Client: The target is an NYN domain-containing protein from Bacteria candidate phyla.

Target sequence: MEYMENKKKIYAFIDSQNINMGVFAKRWNMDWGKFREYLRNTFGVEKAYLFIGYIDTNEELYTRLTKEGFIVVYKKVLAVTKDEVTTYKGNVDAEMVLHTMIEYPNYDSAIICTGDGDFLCLIEYLEKNNKLEKIIAANKRFSTLLKGYTKYILDLYSLKKVLGYTSKKKKKEQKGGENKNMPNQAS

Starting binder: DVEFMKKELERLKKVVEKAEKNPDEEVVEKALIKYYEKFDKIFRYAREMMKEGMSEEEFDEALDILEKFEAALKKLQSLLKKLISQ

The two are predicted to dock like this:
Amino acid sequence: MEYMENKKKIYAFIDSQNINMGVFAKRWNMDWGKFREYLRNTFGVEKAYLFIGYIDTNEELYTRLTKEGFIVVYKKVLAVTKDEVTTYKGNVDAEMVLHTMIEYPNYDSAIICTGDGDFLCLIEYLEKNNKLEKIIAANKRFSTLLKGYTKYILDLYSLKKVLGYTSKKKKKEQKGGENKNMPNQAS
Amino acid sequence: DVEFMKKELERLKKVVEKAEKNPDEEVVEKALIKYYEKFDKIFRYAREMMKEGMSEEEFDEALDILEKFEAALKKLQSLLKKLISQ
């Protein structure tokens, strides 16, 4: 057997909260497992780094996302306050940029999943070095700072029908409305 | 309803103002832990409201509140980084 051509190595780096906020803004919910499959099937993404900065340390969520094929990066809140132990939620922007650059020698190109203009410098660097594959934004209202890169931008909303949850939750959730008057209100 | 989310945002804004005037590492750290947890709760609450049907006005308010809440948390996070580095 023989391989006459090199397989292009594509990694994805995903700002989970930016995507979640953008999906919410367009009134749908994305199935993260379907998104991982989409990345694999459409772009051949070998590794997909998912950066989580606002989700608590729910082991079930971490396990599920890992089983779905993501490399999950998050900062745990180490909430021991007996002495001067300091904990904080992670800075997703800095960690995402750092990991993208740490992995730089290992990929031929990267997919950057965010519409946040704070990543402009990273995107510029990748593009100038022919290592920018795609930008995936949650919707068309991405930062105007990225307007020079529109040829790379894929609008995730256009994939709503493919990436949305299947409908099995609808049957069960129709009963949930009967409890809305209970103490689900916070102070 | 959106009023709950507004109240939580206003509480966080006051916490940020106080922390910016009188920076204290332990106070800011505790606030971040508390308000990251509250952010997750109000985001889940907003999703539930959306599934049950929201007016356009309620949805716009909910989205605005979520964005401002996130921005306020980023301010606290930046402040904590400064305090730790000093």
């Amino acid at each position: 057997m023989e391989y006459m051509e090199n397989k292009k190595k594509i990694y994805a780096f995903i700002d989970s909260q930016n995507i979640n906020m953008g999906v919410f803004a367009k009134r749908w919910n994305m199935d993260w497992g379907k998104f991982r499959e989409y990345l694999r099937n459409t772009f051949g993404v070998e590794k997909a780094y998912l950066f989580i900065g606002y989700i608590d340390t729910n082991e079930e969520l971490y396990t599920r996302l890992t089983k779905e094929g993501f490399i999950v990066v998050y900062k745990k809140v180490l909430a021991v306050t007996k002495d001067e132990v300091t904990t904080y939620k992670g800075n997703v922007d800095a960690e995402m940029v750092l990991h993208t650059m740490i992995e730089y020698p290992n990929y031929d190109s990267a997919i950057i999943c965010t519409g946040d203009g704070d990543f402009l410098c990273l995107i510029e660097y990748l593009e100038k070095n022919n290592k920018l594959e795609k930008i995936i934004a949650a919707n068309k209202r991405f930062s105007t700072l990225l307007k020079g890169y529109t040829k790379y931008i894929l609008d995730l909303y256009s994939l709503k029908k493919v990436l949305g949850y299947t409908s099995k939750k609808k049957k069960k959730e129709q009963k949930g409305g009967e409890n809305k008057n209970m103490p689900n209100q916070a102070s | 309803d959106v009023e709950f989310m507004k109240k939580e945002l206003e509480r966080l804004k006051k916490v940020v103002e106080k922390a910016e005037k009188n920076p204290d590492e332990e106070v800011v750290e505790k606030a971040l832990i508390k308000y990251y947890e509250k952010f997750d709760k109000i985001f889940r609450y907003a999703r539930e409201m959306m599934k049950e049907g929201m007016s356009e006005e309620e949805f716009d308010e909910a989205l605005d509140i979520l964005e401002k809440f996130e921005a306020a948390l980023k301010k606290l996070q930046s402040l904590l980084k400064k305090l730790i580095s000093q």

Consultant: All structures and binding effects discussed here are computed predictions, not measurements.

Client: What does E25D+F43Y+E56Q do to the binder?

Consultant: Predicted binding is about the same. In helix 2, Phe43 lies against the target's Asn20, Met21 and Phe24, whereas Tyr43 keeps only Asn20. In helix 3, Gln56 gives up a salt bridge to target Arg27. The pose shifts, Asp25 grazes the target, and binder Glu29 finds target Ala79, perhaps compensating. The starting design remains the template for further substitutions.

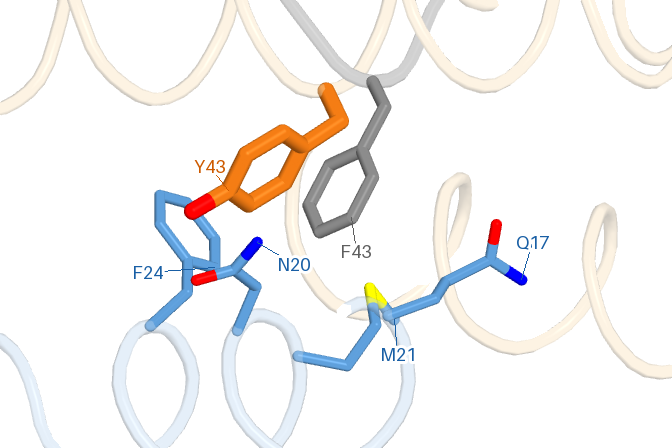
F43Y beside target Gln17, Asn20, Met21 and Phe24, with the old side chain gray, the new one orange and target residues blue. In every panel, a dashed line is a polar contact in that particular model; only those that persist from model to model count as bonds in the text.

Client: And F39L+E56I?

Consultant: The modelled interface deteriorates sharply, and the binder has no reliable placement. The substitutions remove the Phe39 ring from target Gln17 and the charge facing target Arg27. Since the previous design tolerates losing that charge, Phe39 is the likelier cause, though isoleucine may bring its own problems.

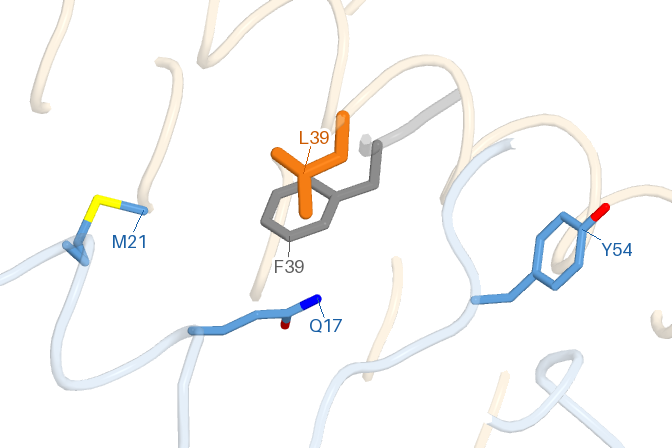
F39L with target Gln17, Met21 and Tyr54.

Client: What about Y36Q+F59M+L66K?

Consultant: It ranks far worse, with no dependable pose. In the template, Tyr36 rests on target Tyr54, Phe59 on target Phe24, Ala25 and Arg27, and Leu66 on target Met21 and Phe24. Losing two rings and putting a charge against a greasy patch could each be costly.

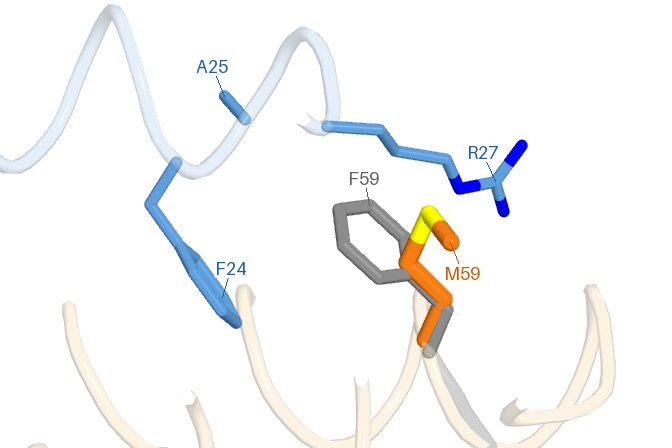
F59M near target Phe24, Ala25 and Arg27, with the variant laid onto the earlier design's pose.

Client: How does E25L+F43T fare?

Consultant: Predicted affinity hardly moves, so the template stays. Thr43 loses the ring's contact with target Phe24 but keeps Asn20 and Met21 and hydrogen-bonds to Gln17. Leu25 only brushes target Tyr88, and the pose shifts. Position 43 apparently need not be aromatic.

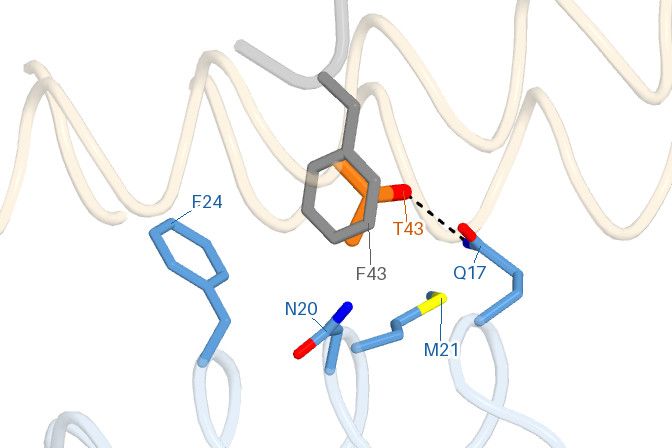
F43T among target Gln17, Asn20, Met21 and Phe24.

Client: What happens with M50F+K51Y?

Consultant: Predicted binding is stronger, and this becomes the template. Near the end of helix 2, Phe50 keeps methionine's contacts with target Phe24 and Arg27 and adds Trp28 and Asn29. Lys51 scarcely reaches the target, whereas Tyr51 hydrogen-bonds to its Lys170 and touches Met182. The pose shifts, and binder Ile33 leaves target Val77. Broader aromatic coverage plausibly helps, but neither substitution can be credited alone.

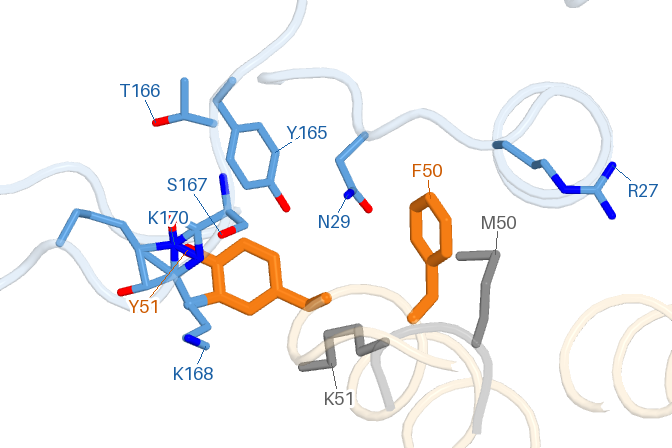
M50F+K51Y with target Arg27, Asn29, Tyr165, Ser167, Lys168 and Lys170.

Client: And F39Y+E67D?

Consultant: These are expected to hurt badly, leaving the binder's position uncertain. Glu67 only skims target Met21, while Phe39 sits against target Gln17. The added hydroxyl may not fit there. Together with the leucine design, this suggests a preference for phenylalanine, though neither substitution appears alone.

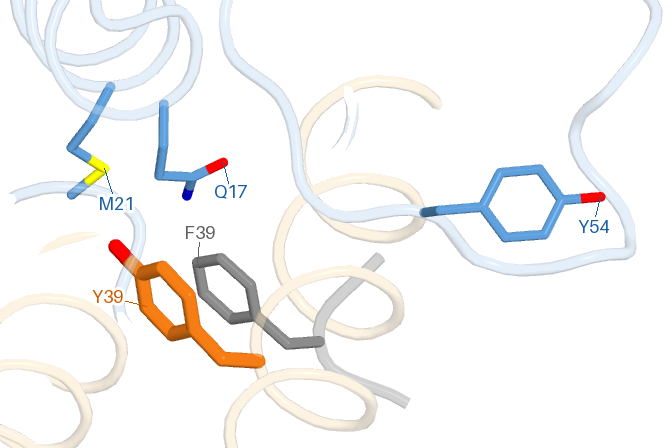
F39Y near target Gln17, Met21 and Tyr54.

Client: What does K30L+Y36W give?

Consultant: The ranking is essentially unchanged, and neither is kept. Position 30 makes no lasting target contact with either side chain. Trp36 trades tyrosine's faint contacts with target Gly53, Tyr54 and Lys75 for packing against Gln17, while binder Tyr51 loses target Met182. The larger ring seems tolerated without net benefit.

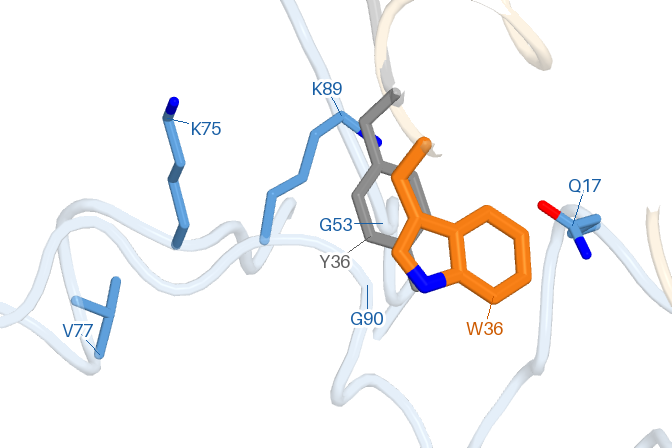
Y36W with target Gln17, Gly53, Lys75 and Val77.

Client: How about D40N+F43L+R47Q?

Consultant: Predicted affinity rises, and all three enter the template. Asn40 exchanges contacts with target Tyr54 and Ser187 for a hydrogen bond to Gln17, although binder Glu70 loses its own bond to that residue. Leu43 keeps target Asn20 and Met21 but releases Phe24. Where Arg47 leans on target Phe24, Gln47 hydrogen-bonds to Asn20. This face of helix 2 may now match the target's amides better, but the individual contributions are unresolved.

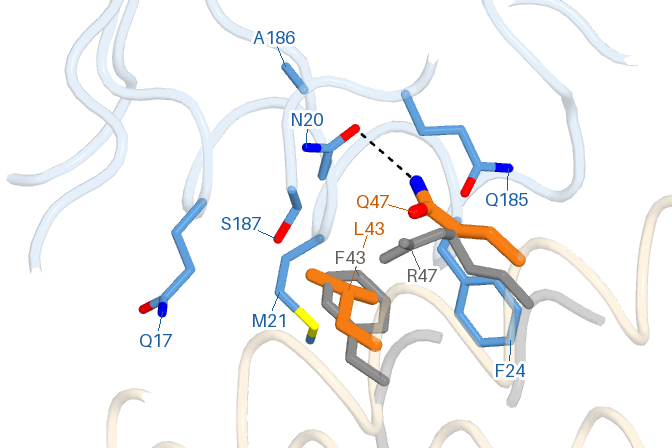
F43L and R47Q beside target Gln17, Asn20, Met21 and Phe24.

Client: What is the effect of Q47S+L66N?

Consultant: Predicted binding is much weaker, and no trustworthy pose emerges. Serine is probably too short to reproduce Gln47's hydrogen bond to target Asn20. Asparagine puts a polar group where Leu66 covers target Met21 and Phe24. Either could be responsible.

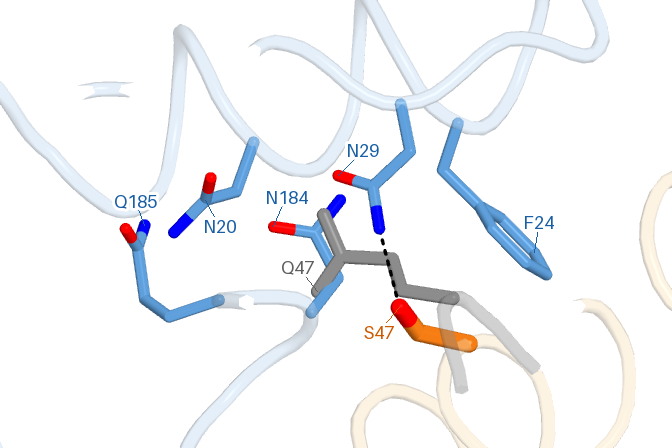
Q47S with target Asn20, Phe24 and Asn29.

Client: And I33V+L63D?

Consultant: The modelled interface deteriorates markedly. Val33 retains isoleucine's contact with target Tyr54 and adds Tyr88. In helix 3, however, Leu63 covers target Phe24 and Ala25, while Asp63 keeps only Ala25, and binder Leu66 loses target Met21. A carboxylate at this hydrophobic patch is the likelier cause, despite new contacts nearby.

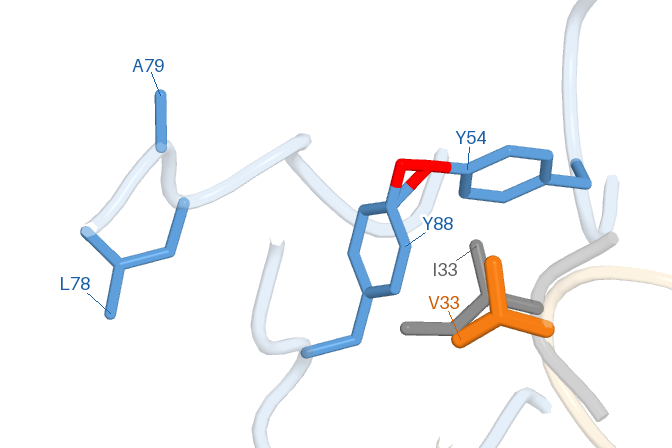
I33V near target Tyr54, Leu78, Ala79 and Tyr88.

Client: Where does L43M+D60G land?

Consultant: It ranks much worse, without a credible binding arrangement. Methionine replaces the leucine against target Asn20 and Met21. Glycine removes Asp60's salt bridge to target Arg27 and may loosen helix 3. Position 43 accepts several side chains in earlier designs, so suspicion falls more on the glycine.

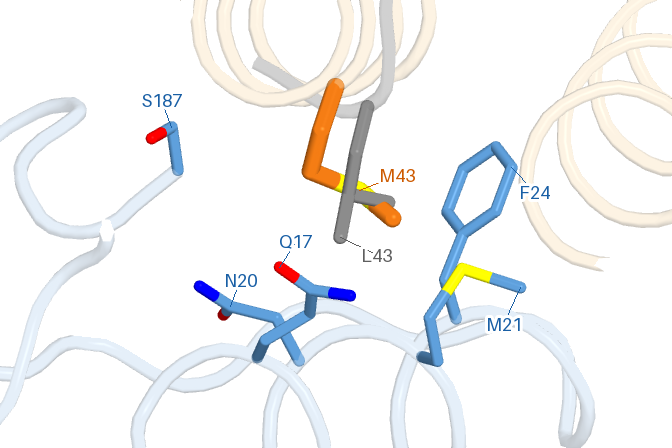
L43M among target Gln17, Asn20, Met21 and Phe24.

Client: What about N40D+E56D?

Consultant: The modelled interface improves, making this the template. Asp40, the starting residue restored, keeps the hydrogen bond to target Gln17 and adds one to the backbone of Gly53. The shorter Asp56 preserves the salt bridge to target Arg27. Binder Phe50 gains a backbone hydrogen bond to target Ser167, while some packing against target Tyr54 and Met21 disappears. The added bonds may explain the gain, and Asn40 was evidently not essential.

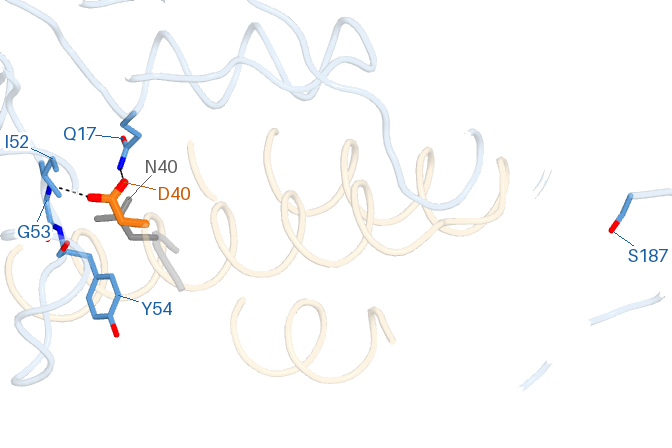
N40D with target Gln17, Gly53 and Tyr54.

Client: How does E52D+L66N compare?

Consultant: Predicted affinity falls steeply. Glu52 forms a salt bridge with target Lys168, which the shorter Asp52 hardly reaches. Asn66 keeps leucine's contact with target Met21 but loses Phe24, and the binder's Phe50 and Tyr51 both let go of target Ser167. Lost reach and lost hydrophobic cover could both matter.

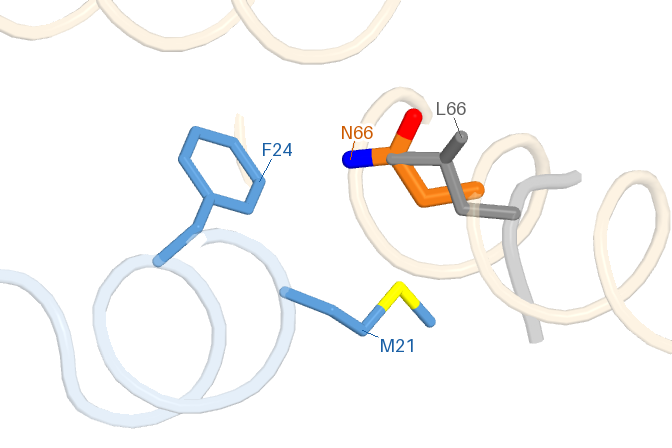
L66N beside target Met21 and Phe24.

Client: And L43T+L66R+E67Y?

Consultant: The set is expected to hurt greatly, and the pose becomes unreliable. Threonine, tolerated earlier, replaces the leucine on target Asn20 and Met21, while tyrosine replaces a glutamate that only grazes Met21. Arg66 brings charge to target Met21 and Phe24. Every design with a polar or charged residue at 66 ranks far worse, which implicates that position without isolating it.

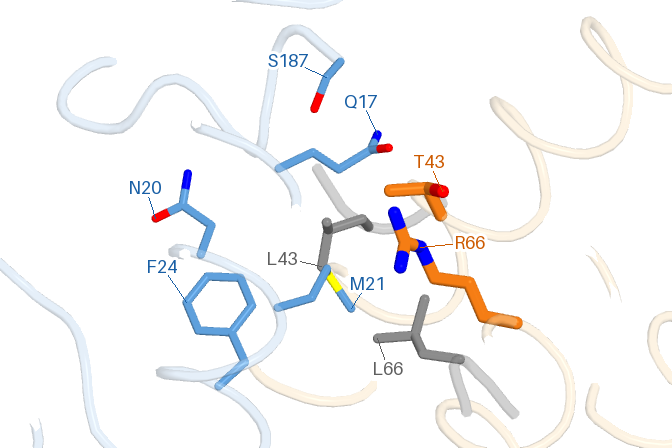
L43T and L66R with target Gln17, Asn20, Met21 and Phe24.

Client: What does F59Q+D60N do?

Consultant: Predicted binding is far weaker. Gln59 still touches target Phe24 and Arg27 and hydrogen-bonds to Phe24's backbone, but loses the ring's contact with Ala25. Asn60 turns the salt bridge with target Arg27 into a hydrogen bond, and binder Phe50 loses its bond to target Ser167. The new hydrogen bonds apparently cannot replace an aromatic ring and a charge pair.

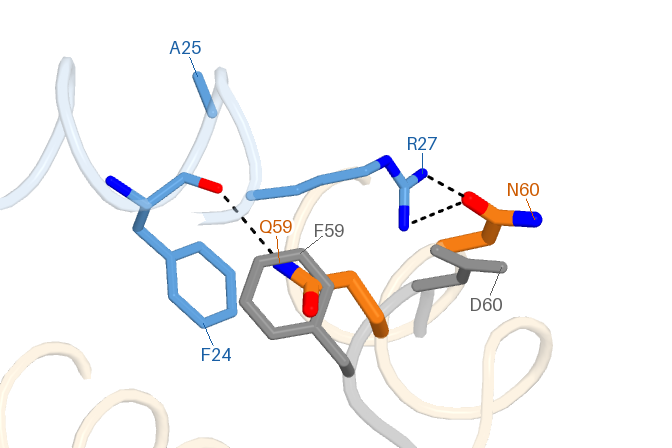
F59Q+D60N with target Phe24, Ala25 and Arg27.

Client: Which design is best overall?

Consultant: The template established by N40D+E56D. It differs from the start by F43L+R47Q+M50F+K51Y+E56D and ranks far better, with a confidently predicted interface.

Final binder: DVEFMKKELERLKKVVEKAEKNPDEEVVEKALIKYYEKFDKILRYAQEMFYEGMSDEEFDEALDILEKFEAALKKLQSLLKKLISQ

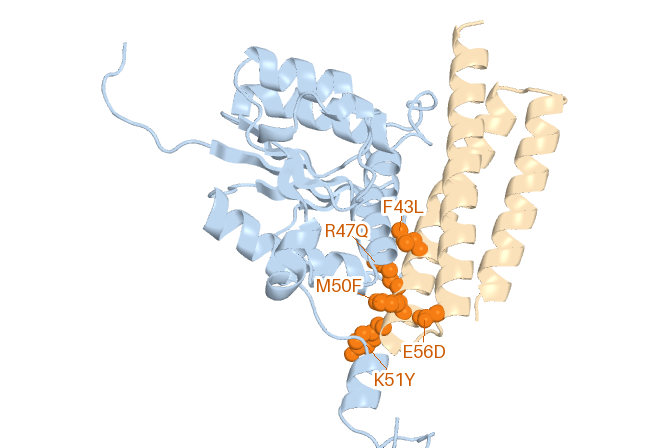
The final complex, with the target pale blue, the binder pale orange and side chains that differ from the start as orange spheres.

Client: What does this target want from a binder?

Consultant: The predictions favor hydrophobic cover over the target's Met21, Phe24 and Ala25, supplied by the binder's Leu43, Phe50, Phe59, Leu63 and Leu66. Position 43 is fairly forgiving, whereas phenylalanine looks preferable at 59, and also at 39 against target Gln17. Aromatics at 50 and 51 extend the modelled interface toward target Trp28 and Tyr165 through Lys168.

Around that patch, they favor matched polar groups: binder Asp40 bonding to target Gln17 and Gly53, and Gln47 to target Asn20. The binder's Asp56 and Asp60 pair with target Arg27, though the charge at 56 appears less critical, and Glu52 reaches target Lys168.

The predictions argue against polar or charged residues at binder positions 59, 63 and 66, replacing Phe39, shortening side chains at 47 or 52, and removing the charge at 60. Because substitutions always come in groups, each of these preferences remains an inference.